The target is the UPF0102 protein ACD_3C00223G0004 from an uncultured bacterium.

Target sequence: MDANKRRIWDSWEVIAISYLQNKWMKILETNHTIKWGEIDIIGKSGDITVFIEVKLRNSLKFWIPEAAFTKAKKRHLLRSIQYYCKKKNLNLWCIRADFISITNENWEYKIIHHENIEMN

Starting minibinder sequence: MKSKPVTIDIRATRDGNTTTVYFRVEGDNEEEAEKALERLIKNGLFFVILSIAIALLENGGSAPIIIEQ

The predicted pose of the binder on its target:
Amino acid sequence: MDANKRRIWDSWEVIAISYLQNKWMKILETNHTIKWGEIDIIGKSGDITVFIEVKLRNSLKFWIPEAAFTKAKKRHLLRSIQYYCKKKNLNLWCIRADFISITNENWEYKIIHHENIEMN
Amino acid sequence: MKSKPVTIDIRATRDGNTTTVYFRVEGDNEEEAEKALERLIKNGLFFVILSIAIALLENGGSAPIIIEQ
């Protein structure tokens, strides 16, 4: 990865957070790590705690649709969310999960935000 | 540093629970565009530009924004 692409890639968190804050989401934590995995962003929208997974893609030619977000990755994310909710004593009726994909092709950025994804 | 104008084309759409924001930063070349984006992020203007795109969301509009730095 060349230095220029590395600098933009390191800014993806700022791009996602800036987008979420413009949607009036309060950012509580980033890169929350537990032994089963990592939650990229934890935020709050009103009384709802929102768990957000962010994926970065370099090329639209090899783009994999968000529906191909593997069942294994969803299960790991769900386990991480359940653990966080237990630790923080959160009401499971007041949470949701979101998915953000960010693509950059020829300096054209595309931020796709899927609210309230099904965790099965 | 004073440099050439940088243009930003930004638009946003919403379909159900899915919001899509497209933005493109153009300058004289790829290096200038990347530097301009980095400056916009560091100085807080990127946040303002996003707020404009999100405010236009319900109309499906887009607007080129020229920022001189």

All structures and binding outcomes here are computed predictions, not measurements.

## Mutant 1

K35→A/E38→M/L50→I leaves predicted binding essentially unchanged, and the starting design remains the parent sequence. In the binder's second helix, I50 still meets target Y19 but trades S18 for N22. M38, in the first helix, reaches target S11, while position 35 makes no lasting contact.

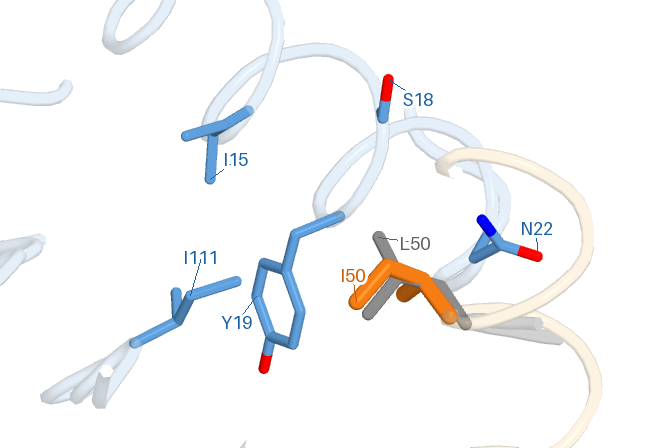
L50→I beside target S18, Y19 and N22, with the old side chain gray, the new one orange and target residues blue. In every panel, a dashed line is a polar contact in that particular model; the text counts only contacts that most of the models share.

## Mutant 2

T19→L/F23→T/F47→H is predicted to bind far worse. No reliable complex emerges, so only the parent's contacts offer clues. On its second strand, T19 rests on target Y19 and F23 on target Y109 and I111, while F47 in its second helix covers target S18, Q21 and N22. Replacing both phenylalanines probably removes much of the nonpolar packing.

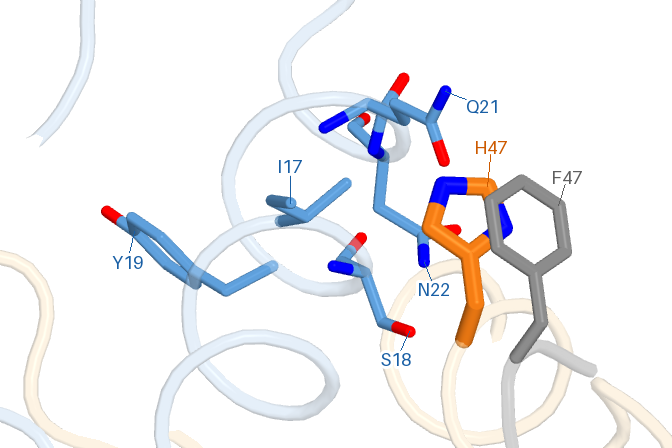
F47→H overlaid on the parent's pose, near target S18, Q21 and N22.

## Mutant 3

With Y22→T/E38→D/S51→R, predicted binding is improved, and this becomes the parent sequence. On the binder's second strand, the smaller T22 touches target E108 as well as K110. R51 lies against target N22, replacing a backbone hydrogen bond, and D38 stays out of contact. Threonine's preference for strands may help, though its effect is not isolated.

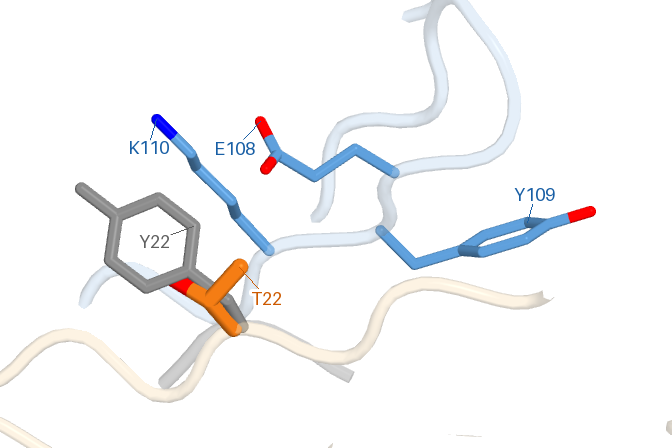
Y22→T with target E108, Y109 and K110.

## Mutant 4

E30→D/F46→I/L50→M outperforms the parent sequence in silico and replaces it. Binder M50 spans target S18, Y19 and N22, where leucine met only Y19, and I46 adds target V14 to I15. In the first helix, D30 turns a glancing contact with target W107 into a hydrogen bond. Flexible methionine may fit the target helix more closely, but any of the three could contribute.

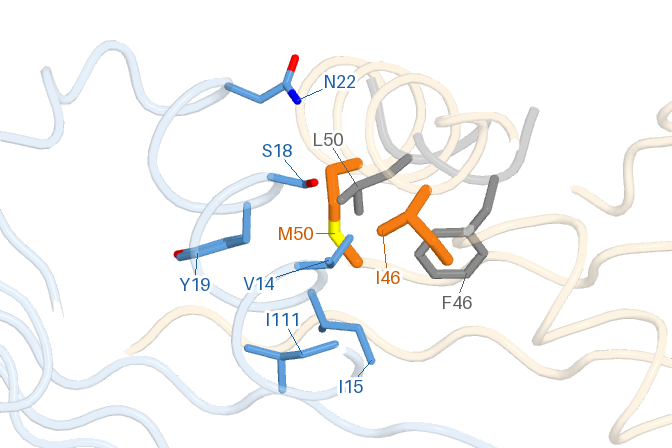
L50→M and F46→I against target V14, I15, S18, Y19 and N22.

## Mutant 5

N17→R/T19→K/F47→Q/R51→Q sharply reduces predicted binding, and the binder cannot be placed with confidence. In the parent, loop residue N17 pairs with the backbone of target E115, and T19 sits on target Y19. The new positive charges may be unwelcome near target K23, and Q47 gives up the ring that covered target S18 and N22.

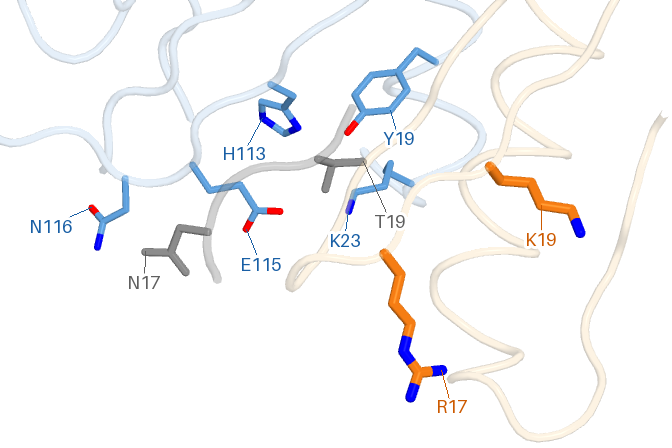
T19→K and N17→R superimposed on the parent's pose, near target Y19, K23, H113 and E115.

## Mutant 6

T18→E/V25→T/I46→E is a poorer predicted binder. E18 keeps the hydrogen bond to target H114 and adds contact with I112, but T25, at the strand's other end, loses its backbone bond to target W107. E46 puts a charge against the nonpolar target residues V14 and I15, which is probably costly.

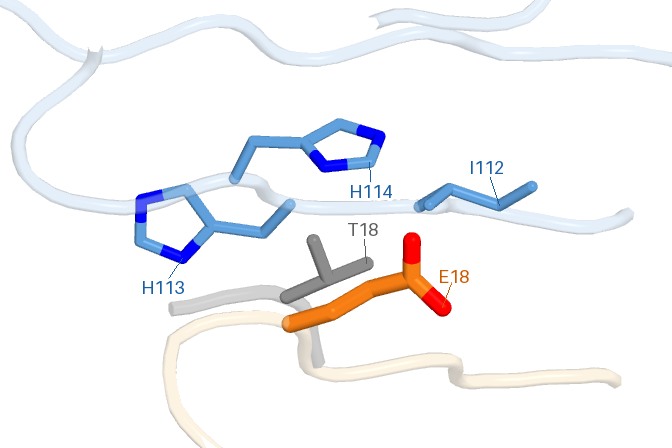
T18→E beside target I112, H113 and H114.

## Mutant 7

T18→Q/V21→K/T22→F underperforms badly in silico, yielding no dependable complex. The parent's V21 nestles against target Y19 and I111, where the target's helix and strand meet. Burying a lysine there is a likely cause, although the other two strand mutations may share the blame.

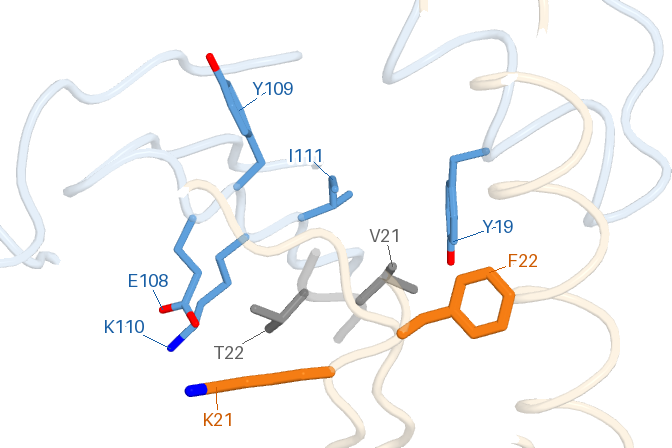
V21→K and T22→F laid over the parent's pose, with target Y19, E108, K110 and I111.

## Mutant 8

Predicted binding is greatly reduced for F23→Q/D30→S/F47→W/R51→L. Binder Q23 stays paired with target Y109 but no longer reaches I111, and the neighboring V21 loses its packing against target Y19 and I111. This suggests that a polar side chain loosens the hydrophobic center. Hydrogen bonds from binder positions 30 and 47 to target W107 and N22 also disappear.

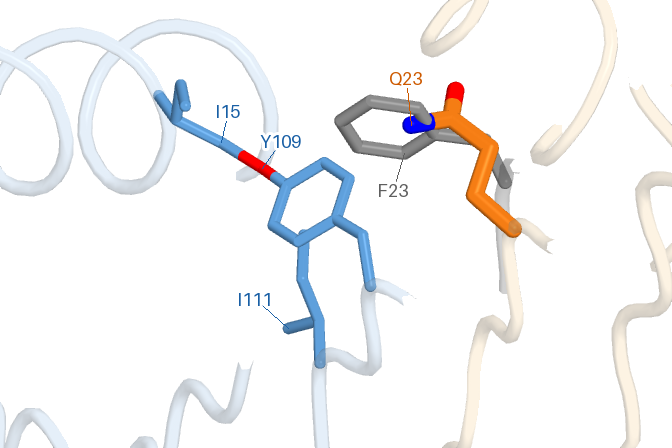
F23→Q among target I15, Y109 and I111.

## Mutant 9

R24→K/V25→I/N43→S/A63→Q is predicted to bind better and is carried forward as the parent sequence. The contacts do not explain the gain. On the binder's strand, K24 still touches target E108 but lacks arginine's salt bridge to it and hydrogen bond to target N106. I25 preserves the backbone bond to target W107, and neither S43 nor Q63 holds a target contact.

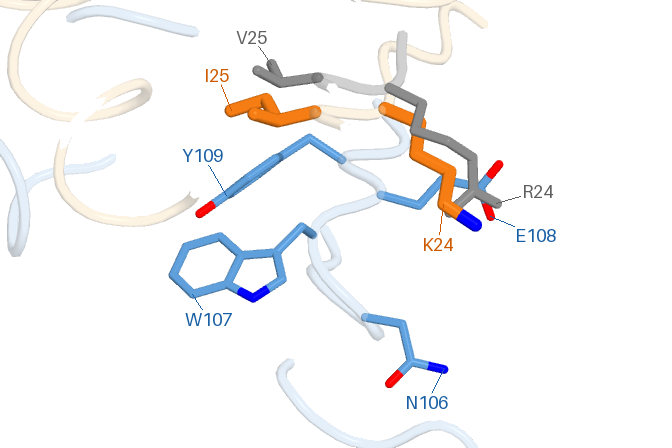
R24→K and V25→I alongside target N106, W107, E108 and Y109.

## Mutant 10

L37→H/F47→D/G60→K is expected to hurt binding. In the first helix, H37 retains leucine's contacts with target W107 and Y109 and adds a hydrogen bond to Y109. D47 hydrogen-bonds to target N22 but gives up the ring's packing against S18 and N22, while loop residue K60 makes no contact. Polar bonds seem a poor exchange for nonpolar surface here.

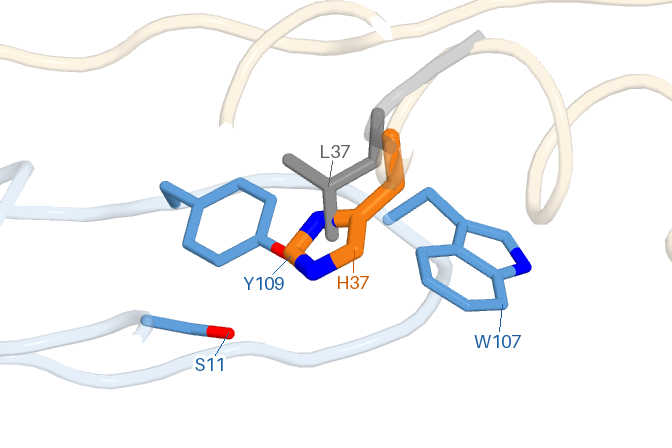
L37→H near target S11, W107 and Y109.

## Mutant 11

T18→R/F23→L/E34→I/D38→A is a much poorer predicted binder, with no trustworthy placement on the target. In the parent, T18 hydrogen-bonds to target H114, E34 leans on target W107, and F23 bridges target Y109 and I111. Leucine may be too small for that bridge, though it is only one of four mutations.

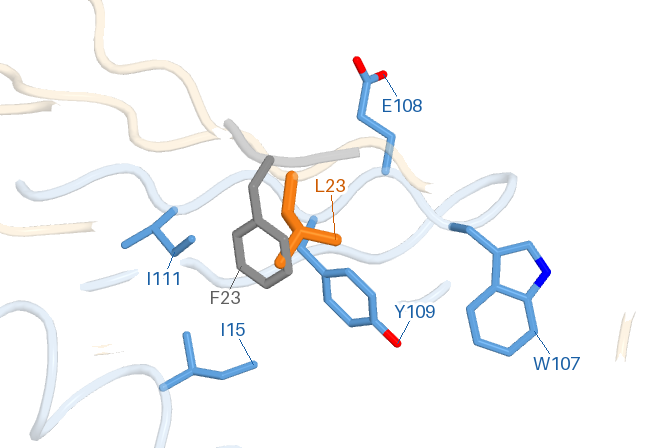
F23→L set onto the parent's pose, near target I15, Y109 and I111.

## Mutant 12

T22→K/F23→K/D38→K is predicted to bind much worse, and its binding mode is uncertain. Binder K22 might have complemented target E108, which T22 touches. However, K23 replaces the ring against target Y109 and I111 with a charge, plausibly outweighing any such benefit.

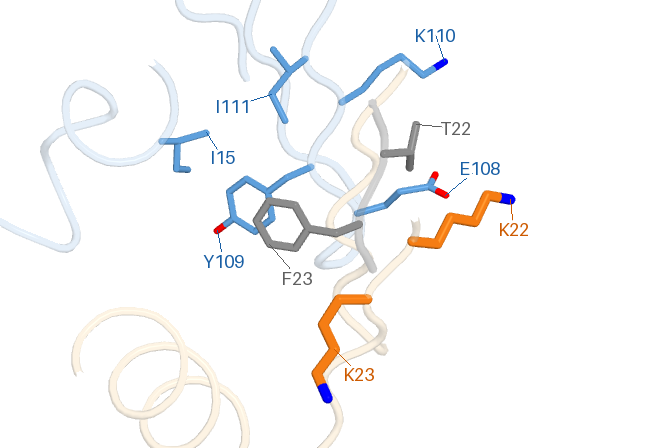
F23→K and T22→K overlaid on the parent's pose, with target E108, Y109, K110 and I111.

## Mutant 13

D30→S/D38→M/I54→Y underperforms in silico. In the binder's second helix, Y54 only grazes target N22 and K23, where isoleucine sat firmly, so the larger ring may fit poorly. S30 touches target W107 without aspartate's hydrogen bond. M38 reaches target R7, apparently too little to compensate.

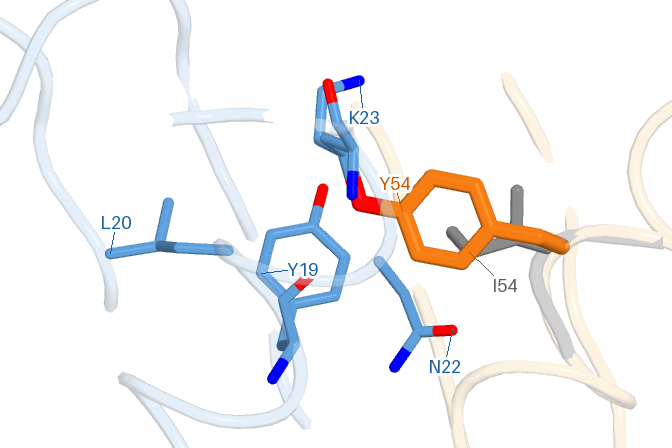
I54→Y beside target Y19, N22 and K23.

## Mutant 14

For N17→R/F23→W/E34→Y, predicted binding is severely reduced, and no convincing complex forms. The replaced residues meet target E115, the Y109 and I111 pair, and W107, respectively. Tryptophan keeps binder position 23 aromatic but may overfill the space that phenylalanine occupies.

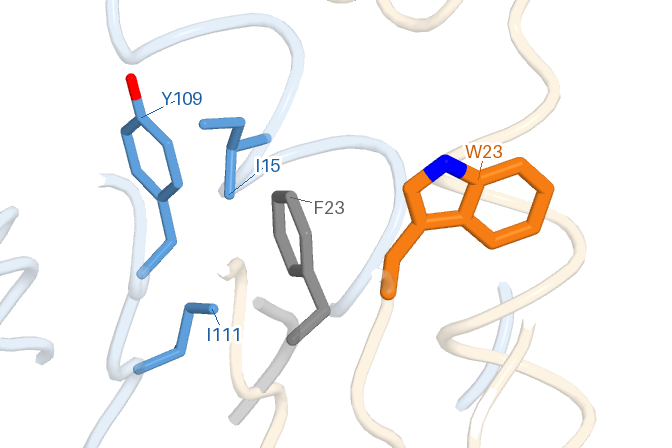
F23→W superimposed on the parent's pose, among target I15, Y109 and I111.

## Mutant 15

T19→S/D30→E/M50→R is expected to hurt binding greatly. Binder S19 and R50 both lose contact with target Y19, as does the unmutated V21, and E30 lacks the hydrogen bond to target W107. A smaller residue and a charged one probably dismantle the nonpolar surroundings of the target's tyrosine.

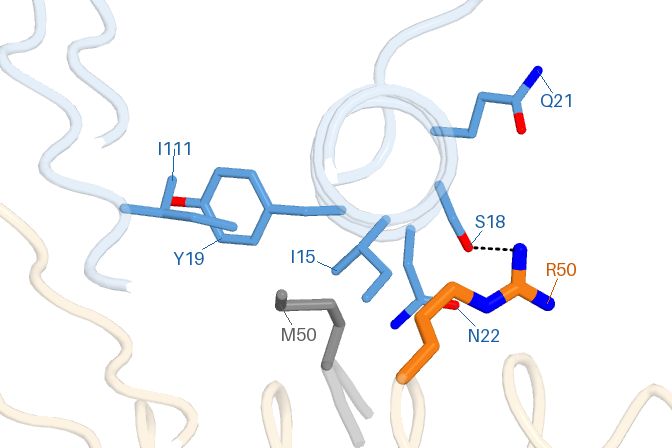
M50→R against target S18, Y19 and N22.

## Mutant 16

T22→N/F23→L/I25→N/I54→M is a far poorer predicted binder, despite several new contacts. N22 hydrogen-bonds to target E108, N25 gains packing against target W107, and M54 trades target N22 for Y19. Binder L23, however, keeps target Y109 and loses I111. That gap, perhaps with asparagine's low strand propensity, may explain the result.

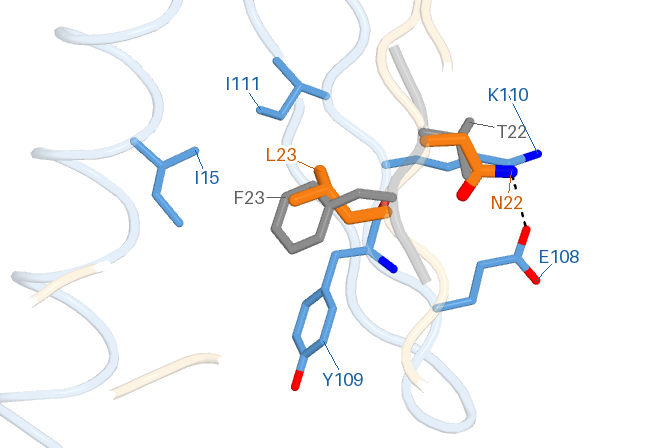
F23→L and T22→N with target E108, Y109, K110 and I111.

## The design and its interface

The best design is mutant 9, which also carries the mutations of mutants 3 and 4. It is predicted to bind far better than the starting design, with a confidently modelled interface.

Final sequence: MKSKPVTIDIRATRDGNTTTVTFKIEGDNDEEAEKALDRLIKSGLIFVIMRIAIALLENGGSQPIIIEQ

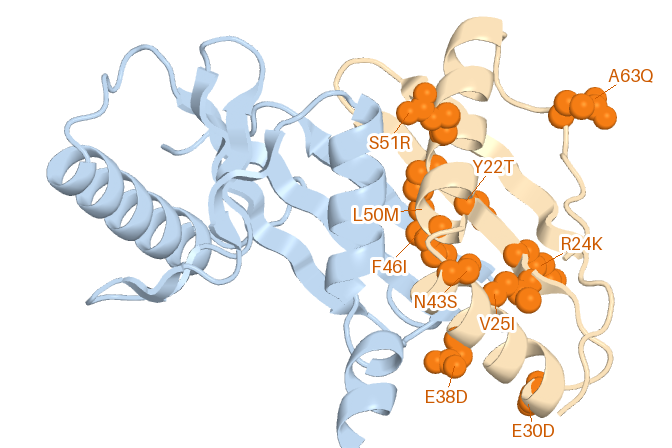
The final complex, with the target pale blue, the binder pale orange and side chains that differ from the start as orange spheres.

The predictions favor a binder that pairs a strand with the target and lays a helix across the adjacent target helix. Binder residues 17, 19, 21, 23 and 25 form backbone hydrogen bonds with target E115, H113, I111, Y109 and W107, respectively. Along this stretch, the preferred side chains are β-branched at 19, 21, 22 and 25, with phenylalanine at 23 spanning target Y109 and I111. Every replacement of binder F23 or T19 comes with a large predicted loss, although always alongside other mutations.

Against the target helix, the predictions favor nonpolar binder residues: I46 on target I15, F47 on S18 and N22, M50 on S18, Y19 and N22, and I54 on N22 and K23. From the binder's first helix, they favor a hydrophobic L37 against target W107 and Y109, and a short D30 that hydrogen-bonds to W107.

They disfavor charges at binder positions 19, 21, 23, 46, 47 and 50, a smaller or larger residue at 23, and hydrogen bonds gained at the expense of packing. Above all, they favor keeping target Y19 and I111 covered by closely fitting nonpolar side chains.